Client: What part of the target does this antibody Fv cover?

Consultant: It covers a patch of loops, with neighboring strands and helices, on DNA polymerase subunit beta from a Candidatus Bathyarchaeota archaeon. Every structure and binding outcome here is predicted, not measured.

Client: Here is the target: MSKLVRDWRFWCEAIAKAAGEILGSCRVYVFGSVVKGRVTGGSDVDVLIVANQLPRNFRVRGKLKADIEEAANLPLYHPFEIHLATGKEVEENPIYREAVNSGVALPVRKVEK

Here is the starting Fv, numbered sequentially along each chain: VH: EVQLVESGGGLVQPGGSLRLSCAASEFTVSSNDMSWVRQAPGKGLEWVSVIYPRGSTYYADSVKGRFTISRDNSKNTLYLQMNSLRAEDTGVYYCARNDNLHFDYWGQGTLVTVSS VL: DIQMTQSPSSLSASVGDRVTITCQASQDILTFLNWYQQKPGKAPKLLIFDASTLETGVPSRFSASGSGTDFTFTISSLQPEDIATYYCHQSLYNPTTFGQGTRLEIK

Computed backbone of the complex, before any changes:
């Protein structure tokens, strides 16, 4: 089991903080096998970030994901799959709906609160 | 304690302009998404505009092209430039801080009256 | 745009009464629903976010629940200082929208 997956709460909290700094107001949910306690060597950690406003251009979204990974100090090779979604995209995607309903919600704290 | 103080409201004729200000204390405006929300007399709340930490801006359709949200980081102040004002823009304008997709702090509001 | 419909539009109740206000969204908004209190001449104040979470410093007599399209806000024992208009607010879809408000008065 990767050290990164074992310490997933620490890293997902770093991702949530970075998301708040880069995107502003958002909600963050962790889902996947790690949340269900079924951690294996092939385990992934899925992180859903829900924001009101996101660019429609997939390359611009890719830049946002990369900026979040960098601000969270993630290594180049890591098991975290970051999903950016608007409210409409969440409502339309059963996996994202399940993440909101059953995932682990993380606080998104802003600096200087 | 977090405080937001609006100013710049007043009476203006249709077609006129006003610039609203919102001075913030105890937090950094540029590190937060900040919104303007308005309330017509005796009516409910209507979101107007938002500016995000990285500088992108969005507007309600009713004000798009006429209003501009901005900030001055050196003064820790949010602005709303309102041009081509209409009678239906009359109301109290609040600045509000967004936090986790809700508005956790609001200013006291500044009244804008658009009347001929 | 997502329409948020509050019921009732106004109500009167006695001190100590249990007060319930409902809010219905025109589409599924999951748990992205907040409640604000606005006293006359004052700015709105956040009471509850994420459908059911009390904001720091908000008295425990306030509570809320719901998900999807139907949401409920409750004051377990009405106090004189609770005279206000209450607004629900959805924050999942753009533009973010508010209910029309419920004016609460003391008999």
């Amino acid at each position: 089991m990767s050290k990164l997956v074992r310490d997933w709460r620490f890293w997902c909290e770093a991702i949530a903080k970075a998301a708040g700094e880069i995107l502003g107001s958002c909600r963050v949910y962790v889902f996947g096998s790690v949340v269900k306690g079924r951690v294996t060597g092939g385990s992934d950690v899925d992180v859903l970030i829900v924001a009101n406003q996101l660019p429609r251009n997939f390359r611009v979204r890719g830049k946002l994901k990369a900026d979040i990974e960098e601000a969270a100090n993630l290594p180049l090779y890591h098991p975290f799959e970051i999903h950016l979604a608007t409210g409409k995209e969440v409502e339309e995607n059963p996996i994202y709906r399940e993440a909101v309903n059953s995932g682990v919600a993380l606080p998104v704290r802003k600096v200087e609160k | 304690e977090v405080q937001l103080v609006e100013s710049g409201g007043g009476l203006v004729q249709p077609g006129g302009s006003l610039r609203l200000s919102c001075a913030a204390s105890e937090f950094t405006v540029s590190s937060n998404d900040m919104s303007w929300v308005r309330q017509a007399p005796g009516k409910g709340l209507e979101w107007v505009s938002v500016i995000y930490p990285r500088g992108s801006t969005y507007y309600a359709d009713s004000v798009k092209g006429r209003f501009t949200i901005s900030r001055d980081n050196s003064k820790n102040t949010l602005y709303l430039q309102m041009n081509s004002l209409r009678a239906e823009d009359t109301g109290v304008y609040y600045c509000a801080r967004n936090d986790n997709l809700h508005f956790d702090y609001w200013g006291q509001g500044t009244l804008v009256t658009v009347s001929s | 745009d997502i329409q948020m419909t509050q019921s009732p539009s106004s109500l009167s109740a006695s001190v100590g009464d249990r007060v319930t206000i409902t809010c219905q969204a025109s589409q599924d908004i999951l748990t992205f629903l907040n409640w604000y209190q606005q006293k006359p001449g004052k700015a709105p104040k956040l009471l509850i976010f994420d459908a059911s979470t009390l904001e720091t410093g908000v008295p425990s007599r306030f509570s809320a629940s719901g998900s999807g399209t139907d949401f409920t806000f409750t004051i377990s024992s009405l106090q004189p200082e609770d005279i206000a208009t209450y607004y629900c607010h959805q924050s999942l879809y753009n533009p973010t929208t508010f209910g029309q408000g419920t004016r609460l008065e003391i008999k």

If light L92F is made in CDR-L3, is the result a stronger or weaker binder?

Consultant: Stronger, by prediction. Light L92 touches only target G87, whereas phenylalanine also reaches V90 and E91, probably covering more of that helix with its broad ring. Light T31 also gains a backbone hydrogen bond to target R27. This variant becomes the working design.

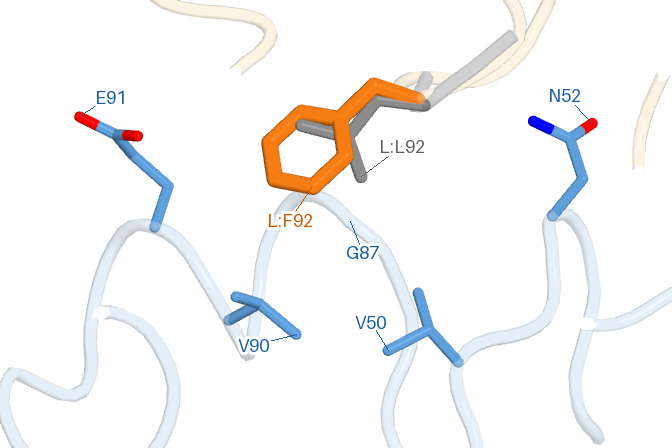
Light L92F near target G87, V90 and E91, with the old side chain gray, the new one orange and target residues blue. Only one of the repeated predictions is pictured each time, with dashes for its possible hydrogen bonds; the text goes by what most predictions agree on, which may be fewer bonds.

Client: After light N94Q, in the same loop, does the Fv bind more or less avidly?

Consultant: Apparently neither; predicted binding looks unchanged. Asparagine hydrogen-bonds to the backbone of target N52 and rests against N52 and Q53. The longer glutamine keeps only the Q53 contact, suggesting that the bond contributes little. Light N94 stays.

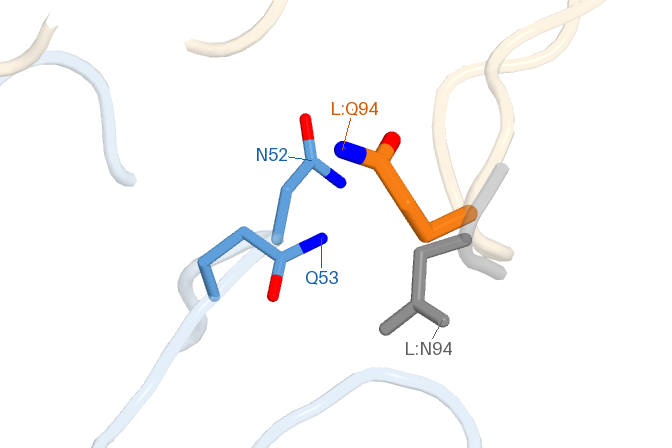
Light N94Q beside target N52 and Q53.

Client: What does light F32P, in CDR-L1, do to the strength of the complex?

Consultant: It weakens the predicted complex greatly. Phenylalanine lies across target R27, Y29, V50 and V100, while with proline no reliable binding arrangement emerges. Losing the ring probably matters, though proline may also distort the loop. Light F32 stays.

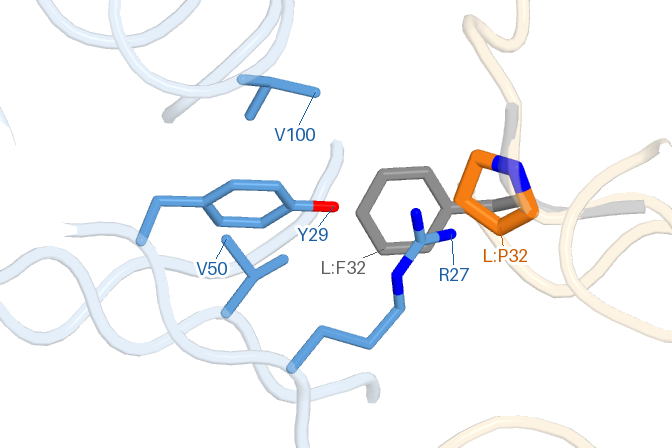
Light F32P overlaid on the earlier design's pose, with target R27, Y29, V50 and V100.

Client: Would light L30S, nearby, make a stronger or weaker binder?

Consultant: Much weaker, as modelled. Leucine makes a hydrophobic contact with target V100, which small, polar serine is poorly suited to replace. The variant's placement on the target is uncertain, and the working design keeps leucine.

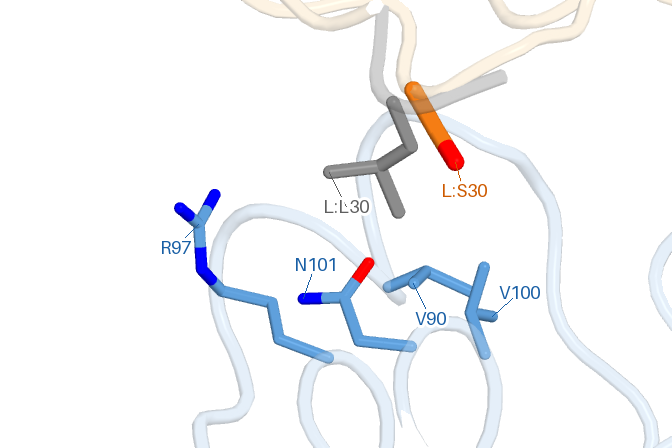
Light L30S with target V90, R97, V100 and N101.

Client: With heavy P53R in CDR-H2, is binding more or less avid?

Consultant: Far less avid, the predictions suggest. Proline sits against target G24, where the lack of a side chain allows a close approach. Long, charged arginine may not fit, or the loop may need proline's rigidity; there is no dependable pose to settle it. Proline remains.

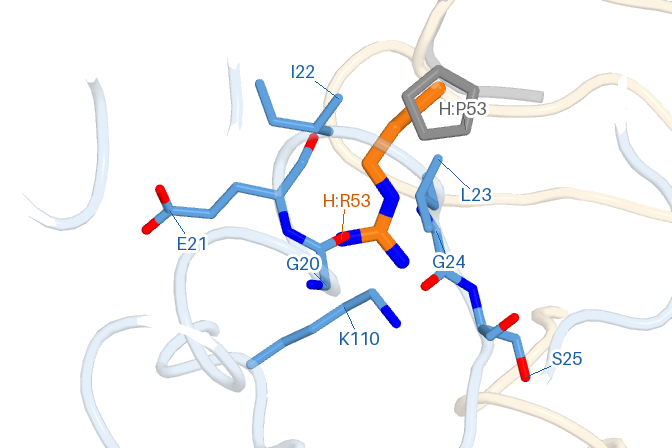
Heavy P53R overlaid on the earlier design's pose, with target G20 through S25 and K110.

Client: How does light T31D, in CDR-L1, affect the complex?

Consultant: It strengthens the computed complex. Aspartate keeps threonine's backbone hydrogen bond to target R27 and adds a salt bridge to it. Light D50 already pairs with that arginine, so a second acid plausibly secures it further. Other contacts shift, with heavy T28 gaining a hydrogen bond to target E112 and light F32 leaving Y29. The change joins the working design.

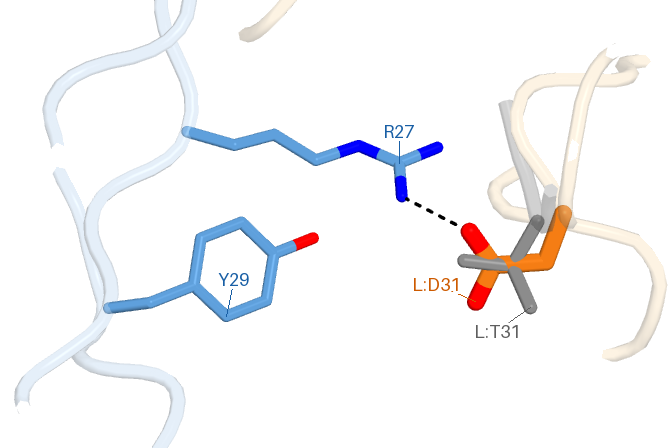
Light T31D with target R27 and Y29.

Client: If heavy Y52Q is made in CDR-H2, would you call the binder stronger or weaker?

Consultant: Stronger, in the prediction. Tyrosine simply leans on target Q53, whereas glutamine hydrogen-bonds to its backbone, which may suit this polar loop better. Light Y93 also gains a backbone hydrogen bond to target N52. The gain comes despite heavy T28 losing its bonds to target E112 and heavy D33 its salt bridge to K110. Glutamine is carried forward.

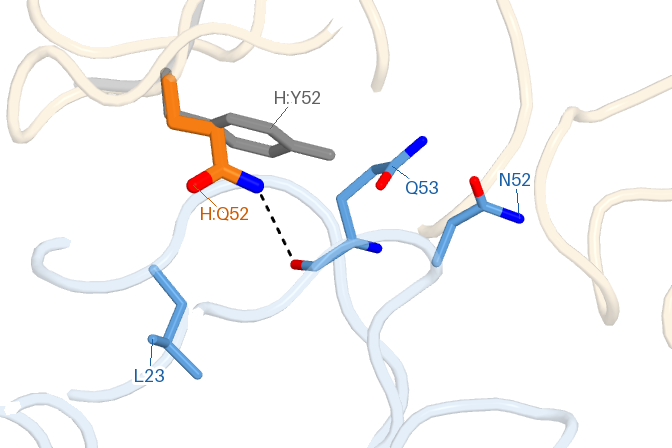
Heavy Y52Q with target L23, N52 and Q53.

Client: After heavy R54K, in that loop too, does it bind more or less avidly?

Consultant: About as avidly, by prediction. Arginine now contacts target I22 and forms a salt bridge with D67. Lysine retains only the I22 contact, so the bridge seems dispensable. The working design keeps arginine.

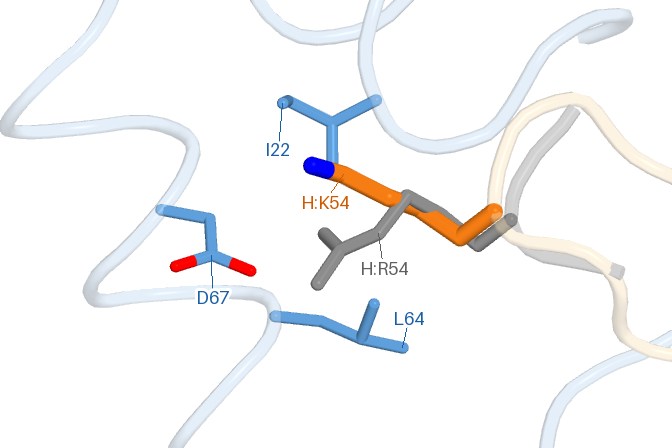
Heavy R54K with target I22, L64 and D67.

Client: What does heavy D33S, in CDR-H1, do to binding strength?

Consultant: It raises the predicted strength. Aspartate touches target G24 and S25 and hydrogen-bonds to the S25 backbone. Serine stays against G24 but bonds to the L23 backbone instead. Heavy P53 gains contact with target E21 and I22, and heavy D99 replaces heavy N100 in a backbone bond to S25. Shedding a charge that has lost its partner may let the loops settle closer. Serine enters the working design.

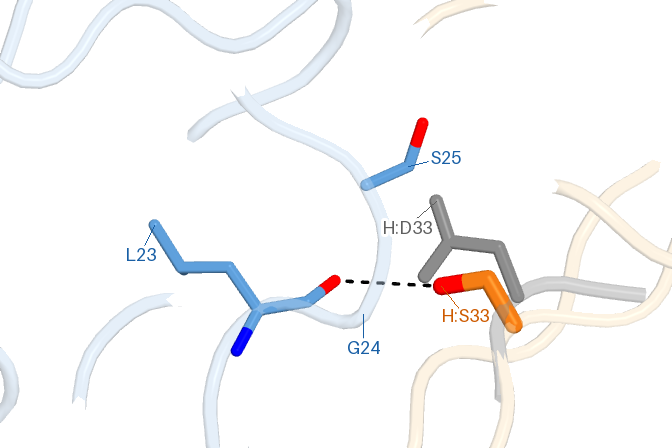
Heavy D33S with target L23, G24 and S25.

Client: Would heavy P53V give a stronger or weaker binder?

Consultant: A far weaker one is predicted. Proline now nestles along target E21 through G24, while valine reaches only I22. Heavy D99 also loses its contacts with target S25 and K110. Since valine and arginine both fare badly, proline's particular shape or backbone constraint seems important, and it stays.

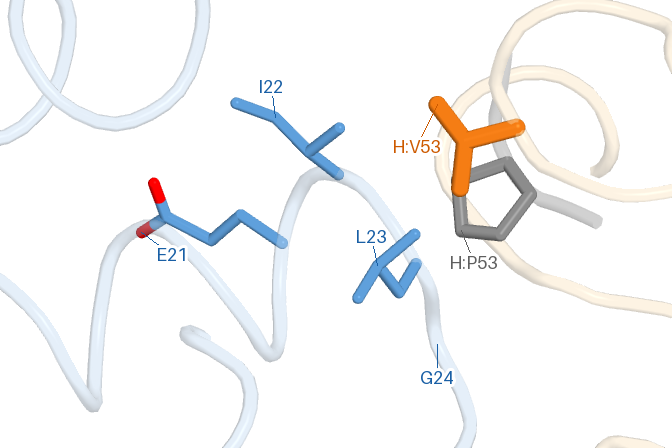
Heavy P53V with target E21, I22, L23 and G24.

Client: After heavy N100L in CDR-H3, is binding more or less avid?

Consultant: Much less avid, as computed. Asparagine fits against target C26 and V108 and hydrogen-bonds to both backbones. Leucine is similar in size but its side chain cannot make those bonds, and it keeps only the V108 contact. Neighboring heavy D99 loses its hold on target S25 and K110. The polar amide appears to anchor this loop, and it is retained.

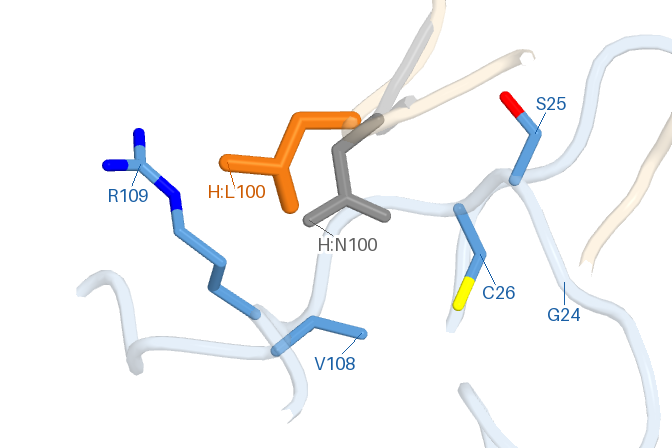
Heavy N100L with target G24, S25, C26, V108 and R109.

Client: What does light N94D do to the complex?

Consultant: Nothing notable to its predicted strength. Asparagine at this stage touches target N52 and hydrogen-bonds to Q53, and aspartate does both too. Together with the glutamine variant, that suggests tolerance for several polar side chains. The working design is unchanged.

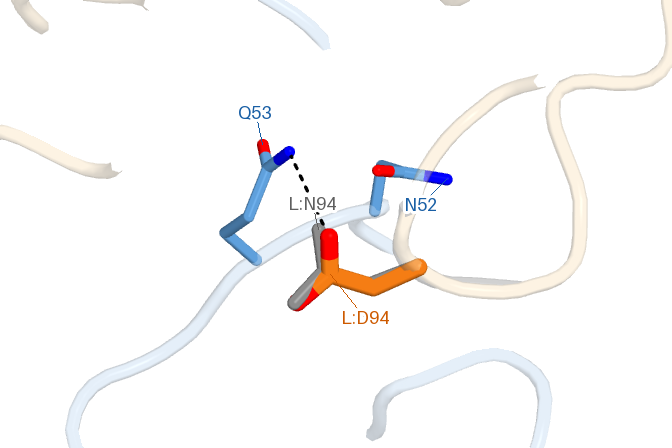
Light N94D beside target N52 and Q53.

Client: If light D50W is made in CDR-L2, is the binder stronger or weaker?

Consultant: Weaker, in the model. Tryptophan still lies against target R27 and additionally reaches A105, but gives up aspartate's salt bridge to R27. Heavy R54 also ends up near the like charge of target K63. Extra surface apparently does not repay the lost charge pairing, so aspartate stays.

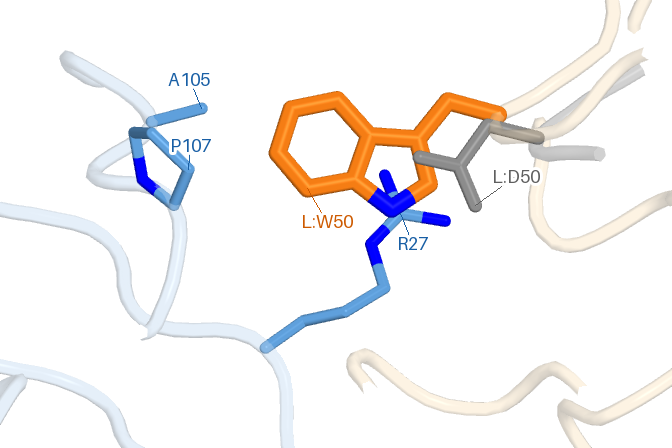
Light D50W with target R27, A105 and P107.

Client: With light L30N, does it bind more or less avidly?

Consultant: Far less avidly, by prediction. Asparagine touches target V100 just as leucine does, so the local contacts alone don't explain the drop, although heavy N100 loses its bond to the target V108 backbone. As serine also fares badly, the position probably needs a hydrophobic side chain. Leucine is kept.

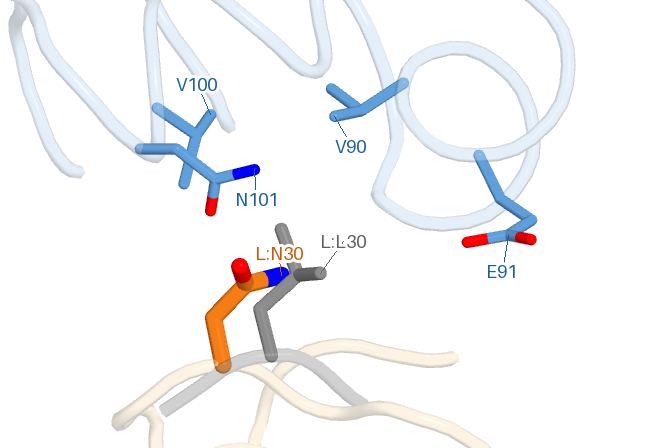
Light L30N with target V90, E91, V100 and N101.

Client: And what does heavy R54E do to the strength of the complex?

Consultant: Its computed strength hardly moves. Glutamate loses the salt bridge to target D67, but keeps the I22 contact, adds a backbone-to-backbone hydrogen bond there and reaches L64. Arginine, lysine and glutamate fare alike, so charge seems unimportant here. Arginine remains.

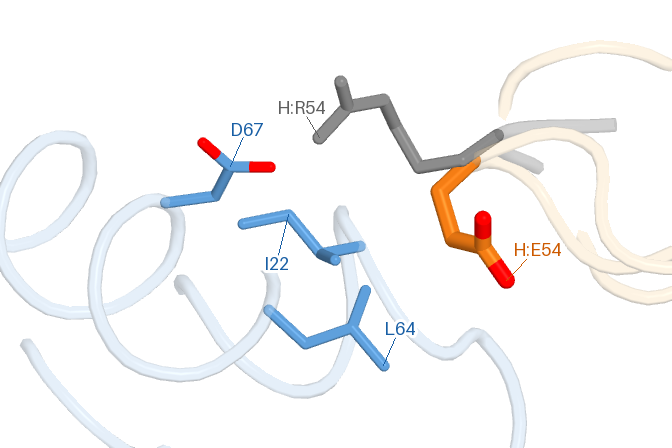
Heavy R54E with target I22, L64 and D67.

Client: Which design comes out best overall?

Consultant: The one combining light L92F and T31D with heavy Y52Q and D33S. It is predicted to bind far better than the start, with a confidently modelled interface.

Its sequence is: VH: EVQLVESGGGLVQPGGSLRLSCAASEFTVSSNSMSWVRQAPGKGLEWVSVIQPRGSTYYADSVKGRFTISRDNSKNTLYLQMNSLRAEDTGVYYCARNDNLHFDYWGQGTLVTVSS VL: DIQMTQSPSSLSASVGDRVTITCQASQDILDFLNWYQQKPGKAPKLLIFDASTLETGVPSRFSASGSGTDFTFTISSLQPEDIATYYCHQSFYNPTTFGQGTRLEIK

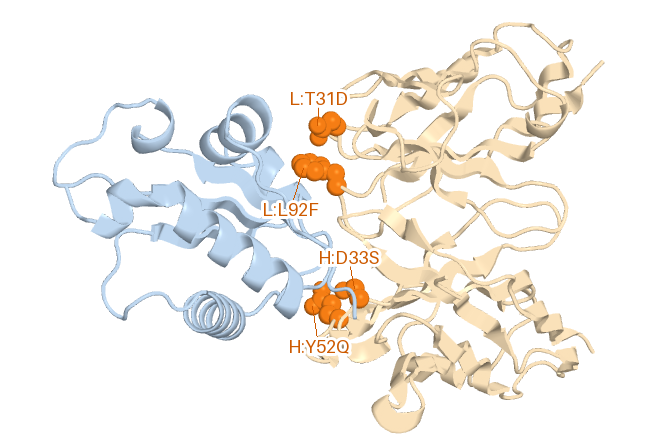
The whole final complex, with the target pale blue, the binder pale orange and side chains that differ from the start as orange spheres.

Client: So what does this target want from a binder?

Consultant: On the light chain, the predictions favor acids at 31 and 50 around target R27, leucine at 30 against V100, and aromatic rings at 32, over R27 and V50, and at 92, over G87 and V90. On the heavy chain, they favor proline at 53 against target E21 through G24, and neutral polar side chains that bond to exposed target backbone: serine at 33, glutamine at 52 and asparagine at 100. Heavy 54 and light 94 tolerate the alternatives tried. The predictions argue against polar residues at light 30, proline at light 32, trading the light 50 acid for bulk, replacing heavy P53, or making heavy 100 hydrophobic.